A nanobody against an archaeal AbiEii toxin

The starting design is a 118-residue nanobody that the modelling cannot place with any certainty on its target, an archaeal AbiEii nucleotidyl transferase toxin from a type IV toxin-antitoxin system. All the structures and outcomes here are computed rather than measured.

Target sequence: MEREELLAEKVRAVLTRNRARDVYDLWFLLKKGTKFDFDLVNEKLKYYTRVFEKEVFMERIKRTGEYWESELKPLVIGRLPRFELVYNDVKAVLKDLI

Starting design: QVQLQESGGGLVQAGGSLRLSCAASGSLSLVENMGWYRQAPGKEREFVAAITSGGRINYADSVKGRFTISRDNAKNTVYLQMNSLKPEDTAVYYCAVVDYYRPDEQYWGQGTQVTVSS

Residues are numbered sequentially along each chain, not by an antibody scheme, and belong to the nanobody unless assigned to the target. Each design is made from, and compared with, the working design, meaning the best so far.

For the V98→I variant, in CDR3, predicted binding deteriorates. Neither version has a reliable placement, so contacts cannot tell us why, and V98 stays.

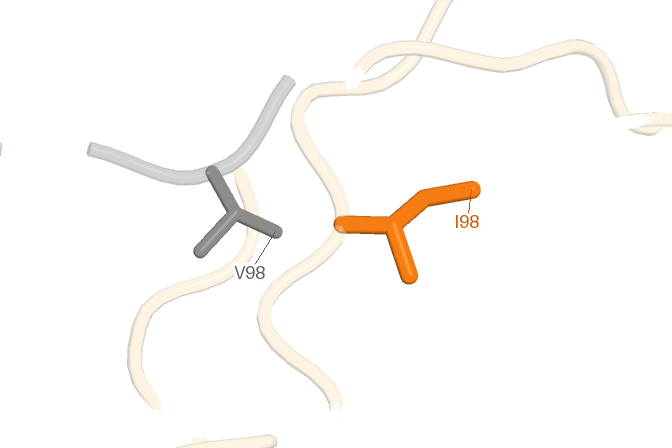
V98→I, with the old binder laid onto the new pose, the old side chain gray and the new one orange; target residues, blue in close-ups, are too distant to appear. Only one of the repeated predictions is pictured each time, with dashes for its possible hydrogen bonds; the text goes by what most predictions agree on, which may be fewer bonds.

Pairing N33→Q in CDR1 with R56→H in CDR2 moves predicted binding downward. There is still no settled interface to inspect and no way to divide the blame. Both are dropped.

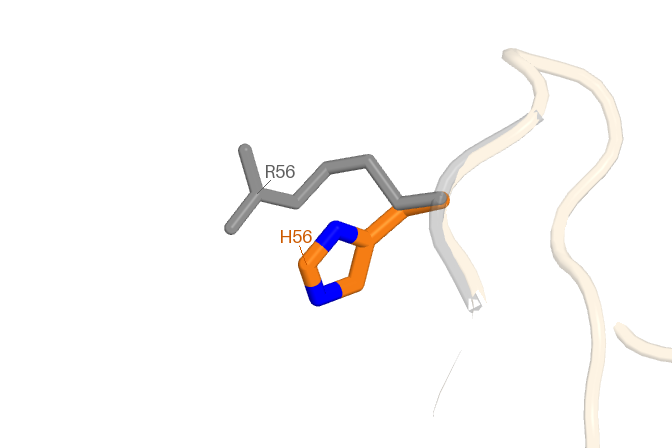
R56→H, with the old binder laid onto the new pose and no target residue near enough to draw.

Upon R56→K alone, the complex is predicted to form more readily. The nanobody now has a definite position, with K56 lying against target V51 and E53 and hydrogen-bonding to the backbone of target F52. Lysine keeps the positive charge beside the target's glutamate, and its smaller tip may fit more easily in this setting. This becomes the working design.

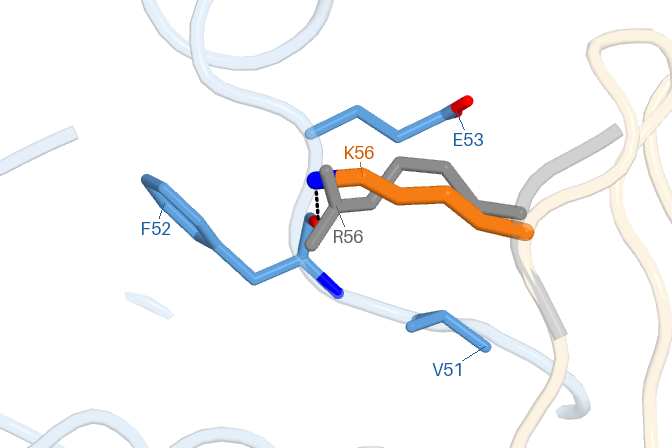
R56→K beside target V51, F52 and E53.

Predicted binding by the variant combining K56→R with Y100→T in CDR3 trails far behind the working design. K56 had its hold around target F52, and the backbone of Y100 bonded to target R60; now the whole placement is uncertain. Undoing the previous gain is a plausible cause, but losing the aromatic ring could also matter. Neither substitution is kept.

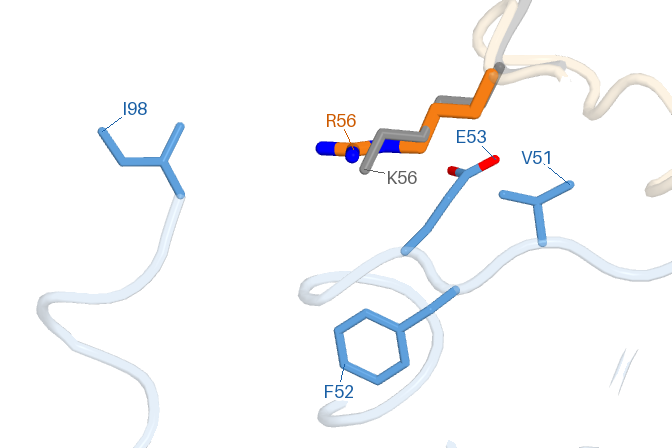
K56→R with target V51, F52, E53 and I98.

With Q106→R in CDR3, the modelled association seems to improve. Arginine keeps the glutamine's hydrogen bonds to target T49 and the backbone of target Y47, while giving up contact with target Y48. Elsewhere, N58 comes to rest against target K46. The local contacts show no obvious gain, so the benefit may lie in how the whole nanobody sits. R106 is carried forward.

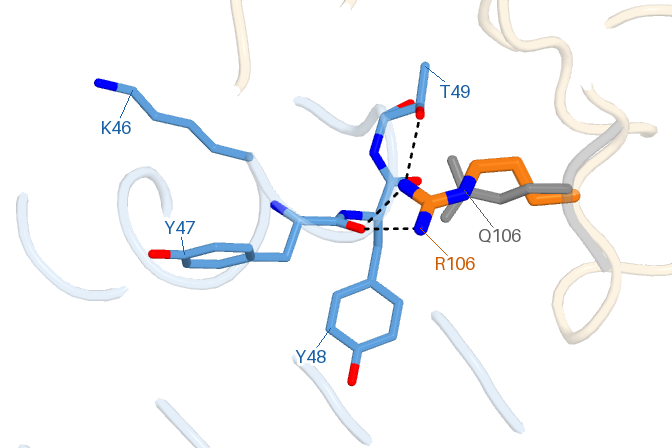
Q106→R alongside target K46, Y47, Y48 and T49.

For the E32→W variant, in CDR1, binding is expected to weaken. The glutamate makes salt bridges to target R50 and R60, whereas with tryptophan no dependable arrangement emerges. Either the lost charge or the bulky ring could be responsible. E32 stays.

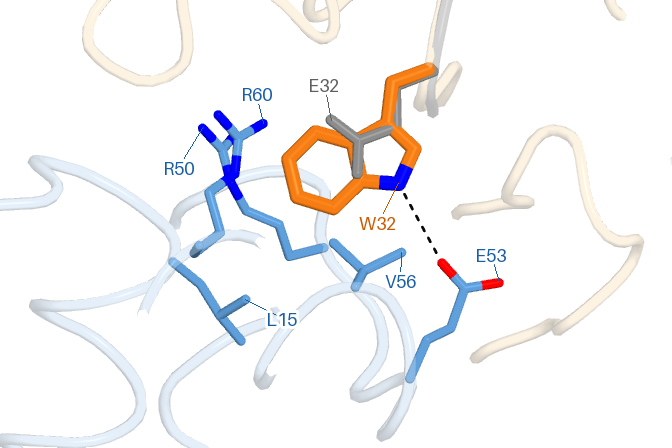
E32→W among target L15, R50, E53, V56 and R60.

Combining N33→T in CDR1 with G54→R in CDR2 sends predicted binding upward. N33 lay against target T49 and R50 and bonded to the T49 backbone; threonine keeps only the packing with T49. G54 hardly reached target E53, but arginine lies against it, a sensible pairing of charges. Y37 now meets target T49, N58 meets target V51, and the P103 backbone bonds to target R50, while A50 leaves target T49 and Y100 loses a hydrogen bond to target R63. Both substitutions are kept, though neither can be credited alone.

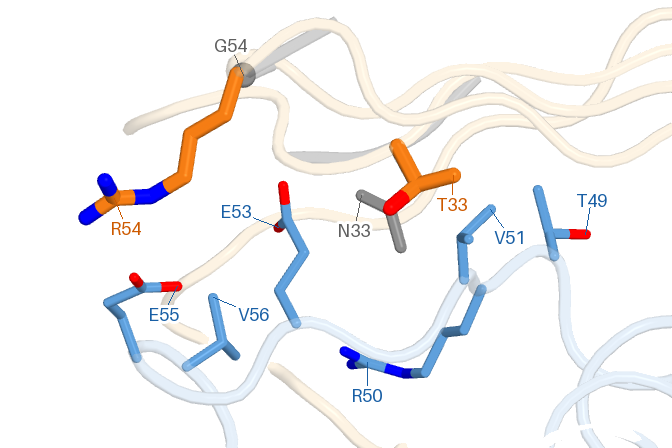
N33→T and G54→R, with target residues including T49, R50, V51 and E53.

Upon Y100→D and Y101→L in CDR3, the complex is predicted to form more readily. Position 100 stays against target V56, but its backbone hydrogen bond switches from target R60 to R50. Where Y101 touched only target R63, leucine nestles along target E59, R60 and R63, and its backbone bonds to R63. The long stems of these charged helix residues offer a reasonable surface for an aliphatic side chain. V98 and the R102 backbone also engage target R50, and the Y59 backbone bonds to target K46. D100 sits near the like charge of target E53, although E32 no longer does. The pair joins the working design.

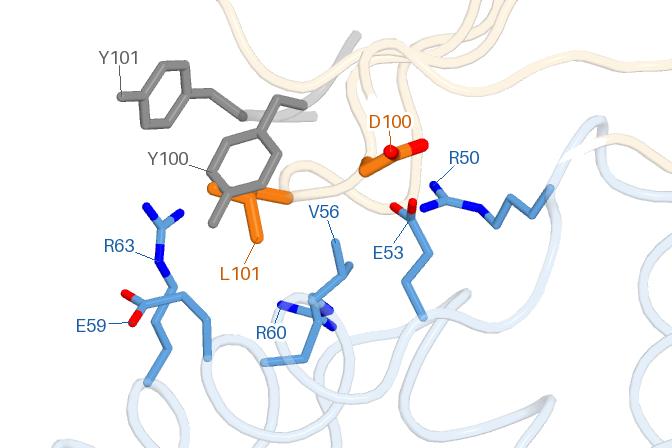
Y100→D and Y101→L with target R50, E53, V56, E59, R60 and R63.

Computed binding by the CDR2 variant with I57→E and N58→Q falls far short of the working design. I57 only grazed target V51, and glutamate finds no lasting partner. N58 bonded to the backbone of target N42 and rested on target V51, whereas glutamine merely brushes both. The backbone bonds from Y59 and R102 go too, as does the contact of P103 with target N18. The longer amide may spoil the bonding geometry, but the new charge could share the blame. Both are discarded.

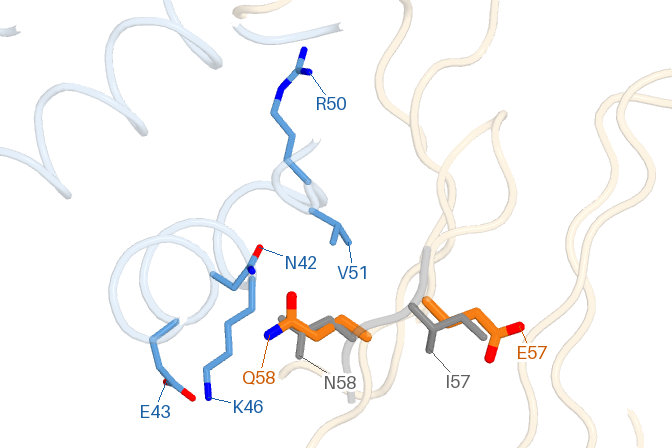
I57→E and N58→Q near target N42, E43, K46, R50 and V51.

With P103→V in CDR3, the predicted association appears to strengthen. Proline lay against target T16, R17, N18 and R60, and valine keeps all but R60. The contacts do not explain the gain; perhaps releasing the proline ring lets the loop settle while preserving a small nonpolar side chain. V103 is retained.

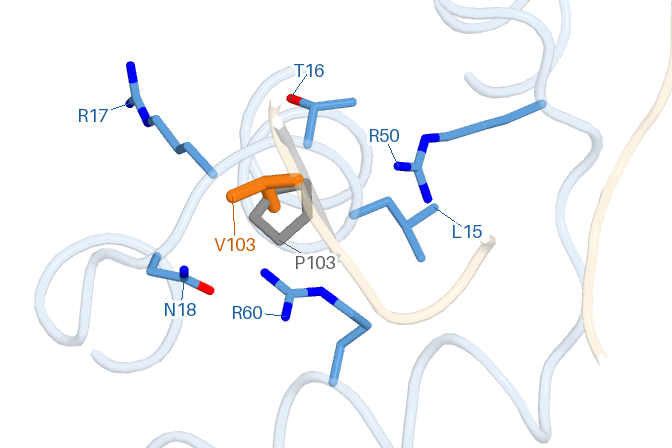
P103→V with target residues including T16, R17, N18 and R60.

For the variant with T52→R in CDR2 and L101→Q, predicted binding deteriorates sharply. T52 fitted against target V51 and E53 and hydrogen-bonded to E53, while L101 lay on target E59 and R63 with backbone bonds to target R60 and R63. The variant cannot be placed reliably. Arginine may be too long for the threonine's niche, or glutamine too polar for the leucine's, and neither is adopted.

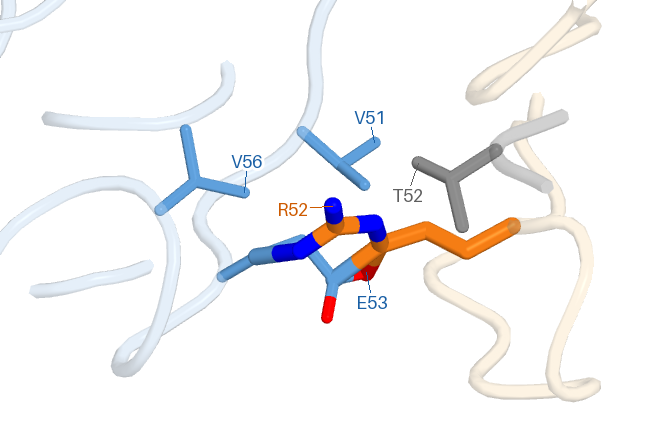
T52→R beside target V51, E53 and V56.

G35→L, in CDR1, takes predicted binding steeply downward. Glycine only skims target T49, yet leucine leaves the complex without a convincing arrangement. I would infer that there is little room here, either against the target loop or within the nanobody itself. G35 stays.

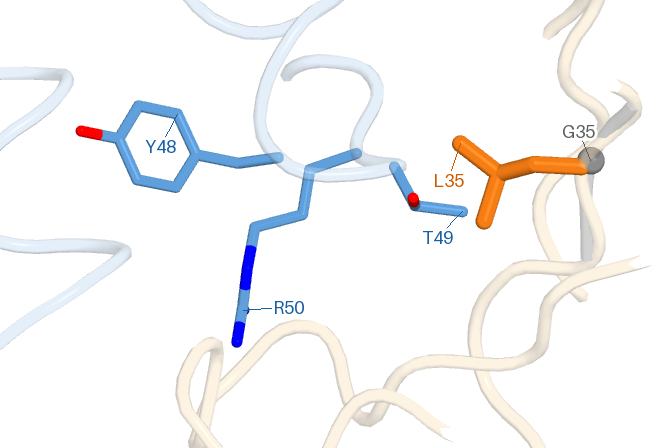
G35→L, laid onto the earlier design's pose, with target Y48, T49 and R50.

Upon T52→K together with D104→Y in CDR3, the modelled complex forms much less readily. D104 had no consistent target partner, T52 had its close fit with target V51 and E53, and the placement again becomes uncertain. A second long, positive residue at 52 makes that position the natural suspect, though it has not been changed alone. Both are rejected.

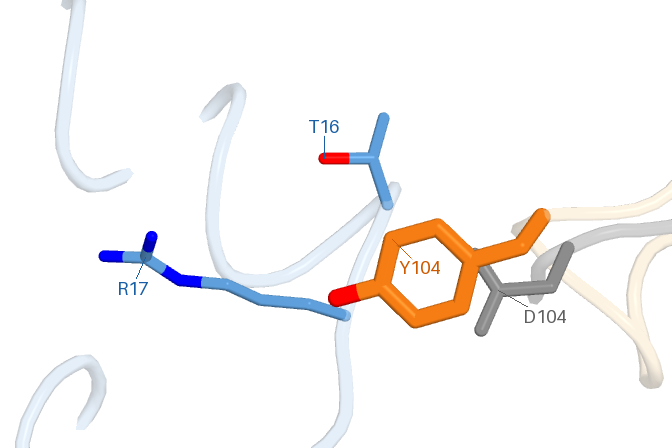
D104→Y, laid onto the earlier design's pose, with target T16 and R17.

Predicted binding by the variant with M34→T in CDR1 and R106→T lags far behind the working design. Position 34 makes only glancing contact with target T49 either way. Threonine at 106 loses the arginine's hydrogen bonds to target Y47 and T49, and those from N58, Y59 and D100 also vanish, although K56 gains contact with target V51. Since glutamine and arginine both made the bonds at 106, threonine is probably too short, but replacing the usually buried methionine could also disturb the fold. The working design stands.

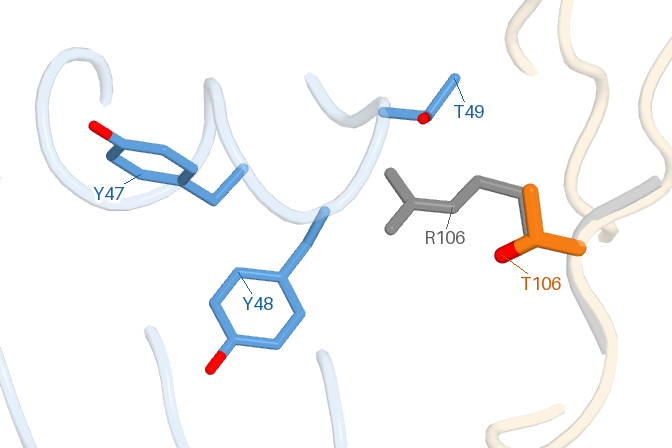
R106→T next to target Y47, Y48 and T49.

With L101→R, the computed association seems to deteriorate badly. Leucine lay along the target helix at E59 and R63, while arginine makes no sustained contact, possibly because target R60 and R63 repel it. The D100 backbone switches from target R50 to R60, N58 and Y59 lose their hydrogen bonds, and E32 approaches the like charge of target E53. L101 remains.

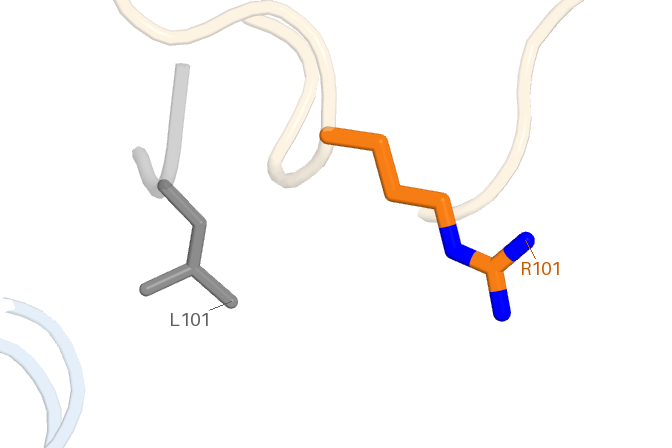
L101→R, with the old binder laid onto the new pose and no target residue within drawing distance.

For the D100→Y reversion, binding is predicted to be much poorer. Tyrosine removes the aspartate's awkward charge pairing with target E53, but E32 moves near that glutamate instead. Position 100 loses contact with target V56 and bonds through its backbone to target R60 in place of R50, while L101 loses its packing with target E59 and its bond to target R63. With leucine next door, aspartate seems to matter for the loop shape it allows, and it stays.

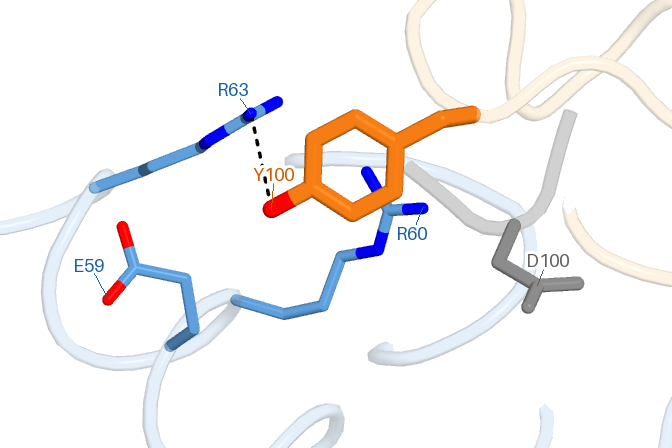
D100→Y, with the old binder laid onto the new pose, near target E59, R60 and R63.

E32→N together with K56→R shifts predicted binding upward. By now E32 has no regular target contact, and neither does asparagine. Arginine lies against target V51 and E53, where lysine in this working design reached only E53. The packing of Y37 on target T49 and the Y59 bond to target K46 are lost. Lysine was preferred earlier, so either the best residue at 56 depends on its surroundings or removing the charge at 32 outweighs a cost. Both substitutions are kept.

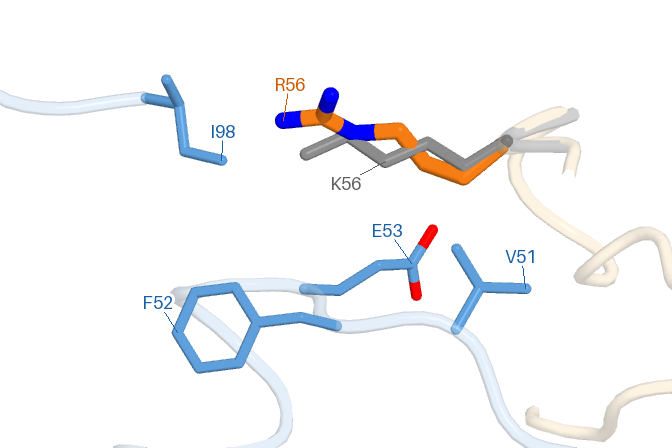
K56→R shown with target V51, F52, E53 and I98.

This last design is the best overall, with a confidently modelled interface and predicted binding far better than at the start. It carries E32→N, N33→T, G54→R, Y100→D, Y101→L, P103→V and Q106→R, with position 56 back at its original arginine.

Final design: QVQLQESGGGLVQAGGSLRLSCAASGSLSLVNTMGWYRQAPGKEREFVAAITSRGRINYADSVKGRFTISRDNAKNTVYLQMNSLKPEDTAVYYCAVVDDLRVDERYWGQGTQVTVSS

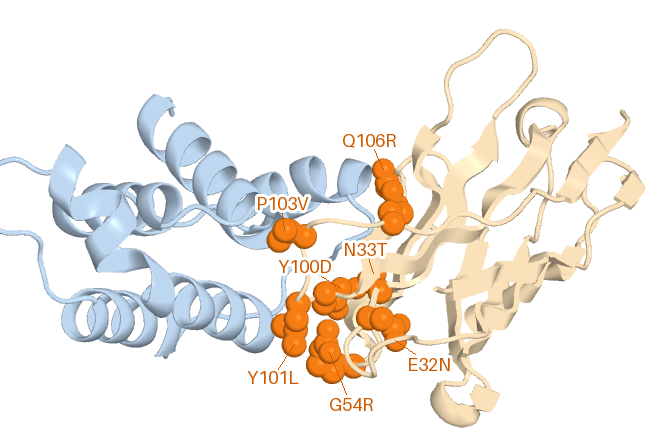
The whole final complex, with the target pale blue, the binder pale orange and side chains that differ from the start as orange spheres.

The predictions favor a binder that surrounds the target loop from T49 to E53 and reaches the helices beside it. Around target V51 and E53, they favor a small hydrogen-bonding threonine at 52, with long positive side chains at 54 and 56. T33 and V98 cover target T49 and R50, and the backbone of D99, D100 and R102 holds target R50. Polar side chains of suitable reach bond to the target's backbone: N58 to target N42, framework Y37 to target K46 and T49, and R106 to target Y47. Nonpolar packing comes from F47 on target K46, L101 on target V56, E59 and R63, and V103 on target T16 through N18.

The clearest things to avoid, each predicted to do harm on its own, are leucine at 35, arginine at 101, tyrosine at 100 beside L101 and, less severely, tryptophan at 32; isoleucine at 98 was disfavored only before a pose had emerged. Long positive residues at 52, a longer amide at 58 and a short side chain at 106 also look unfavorable, though that evidence comes only from paired substitutions.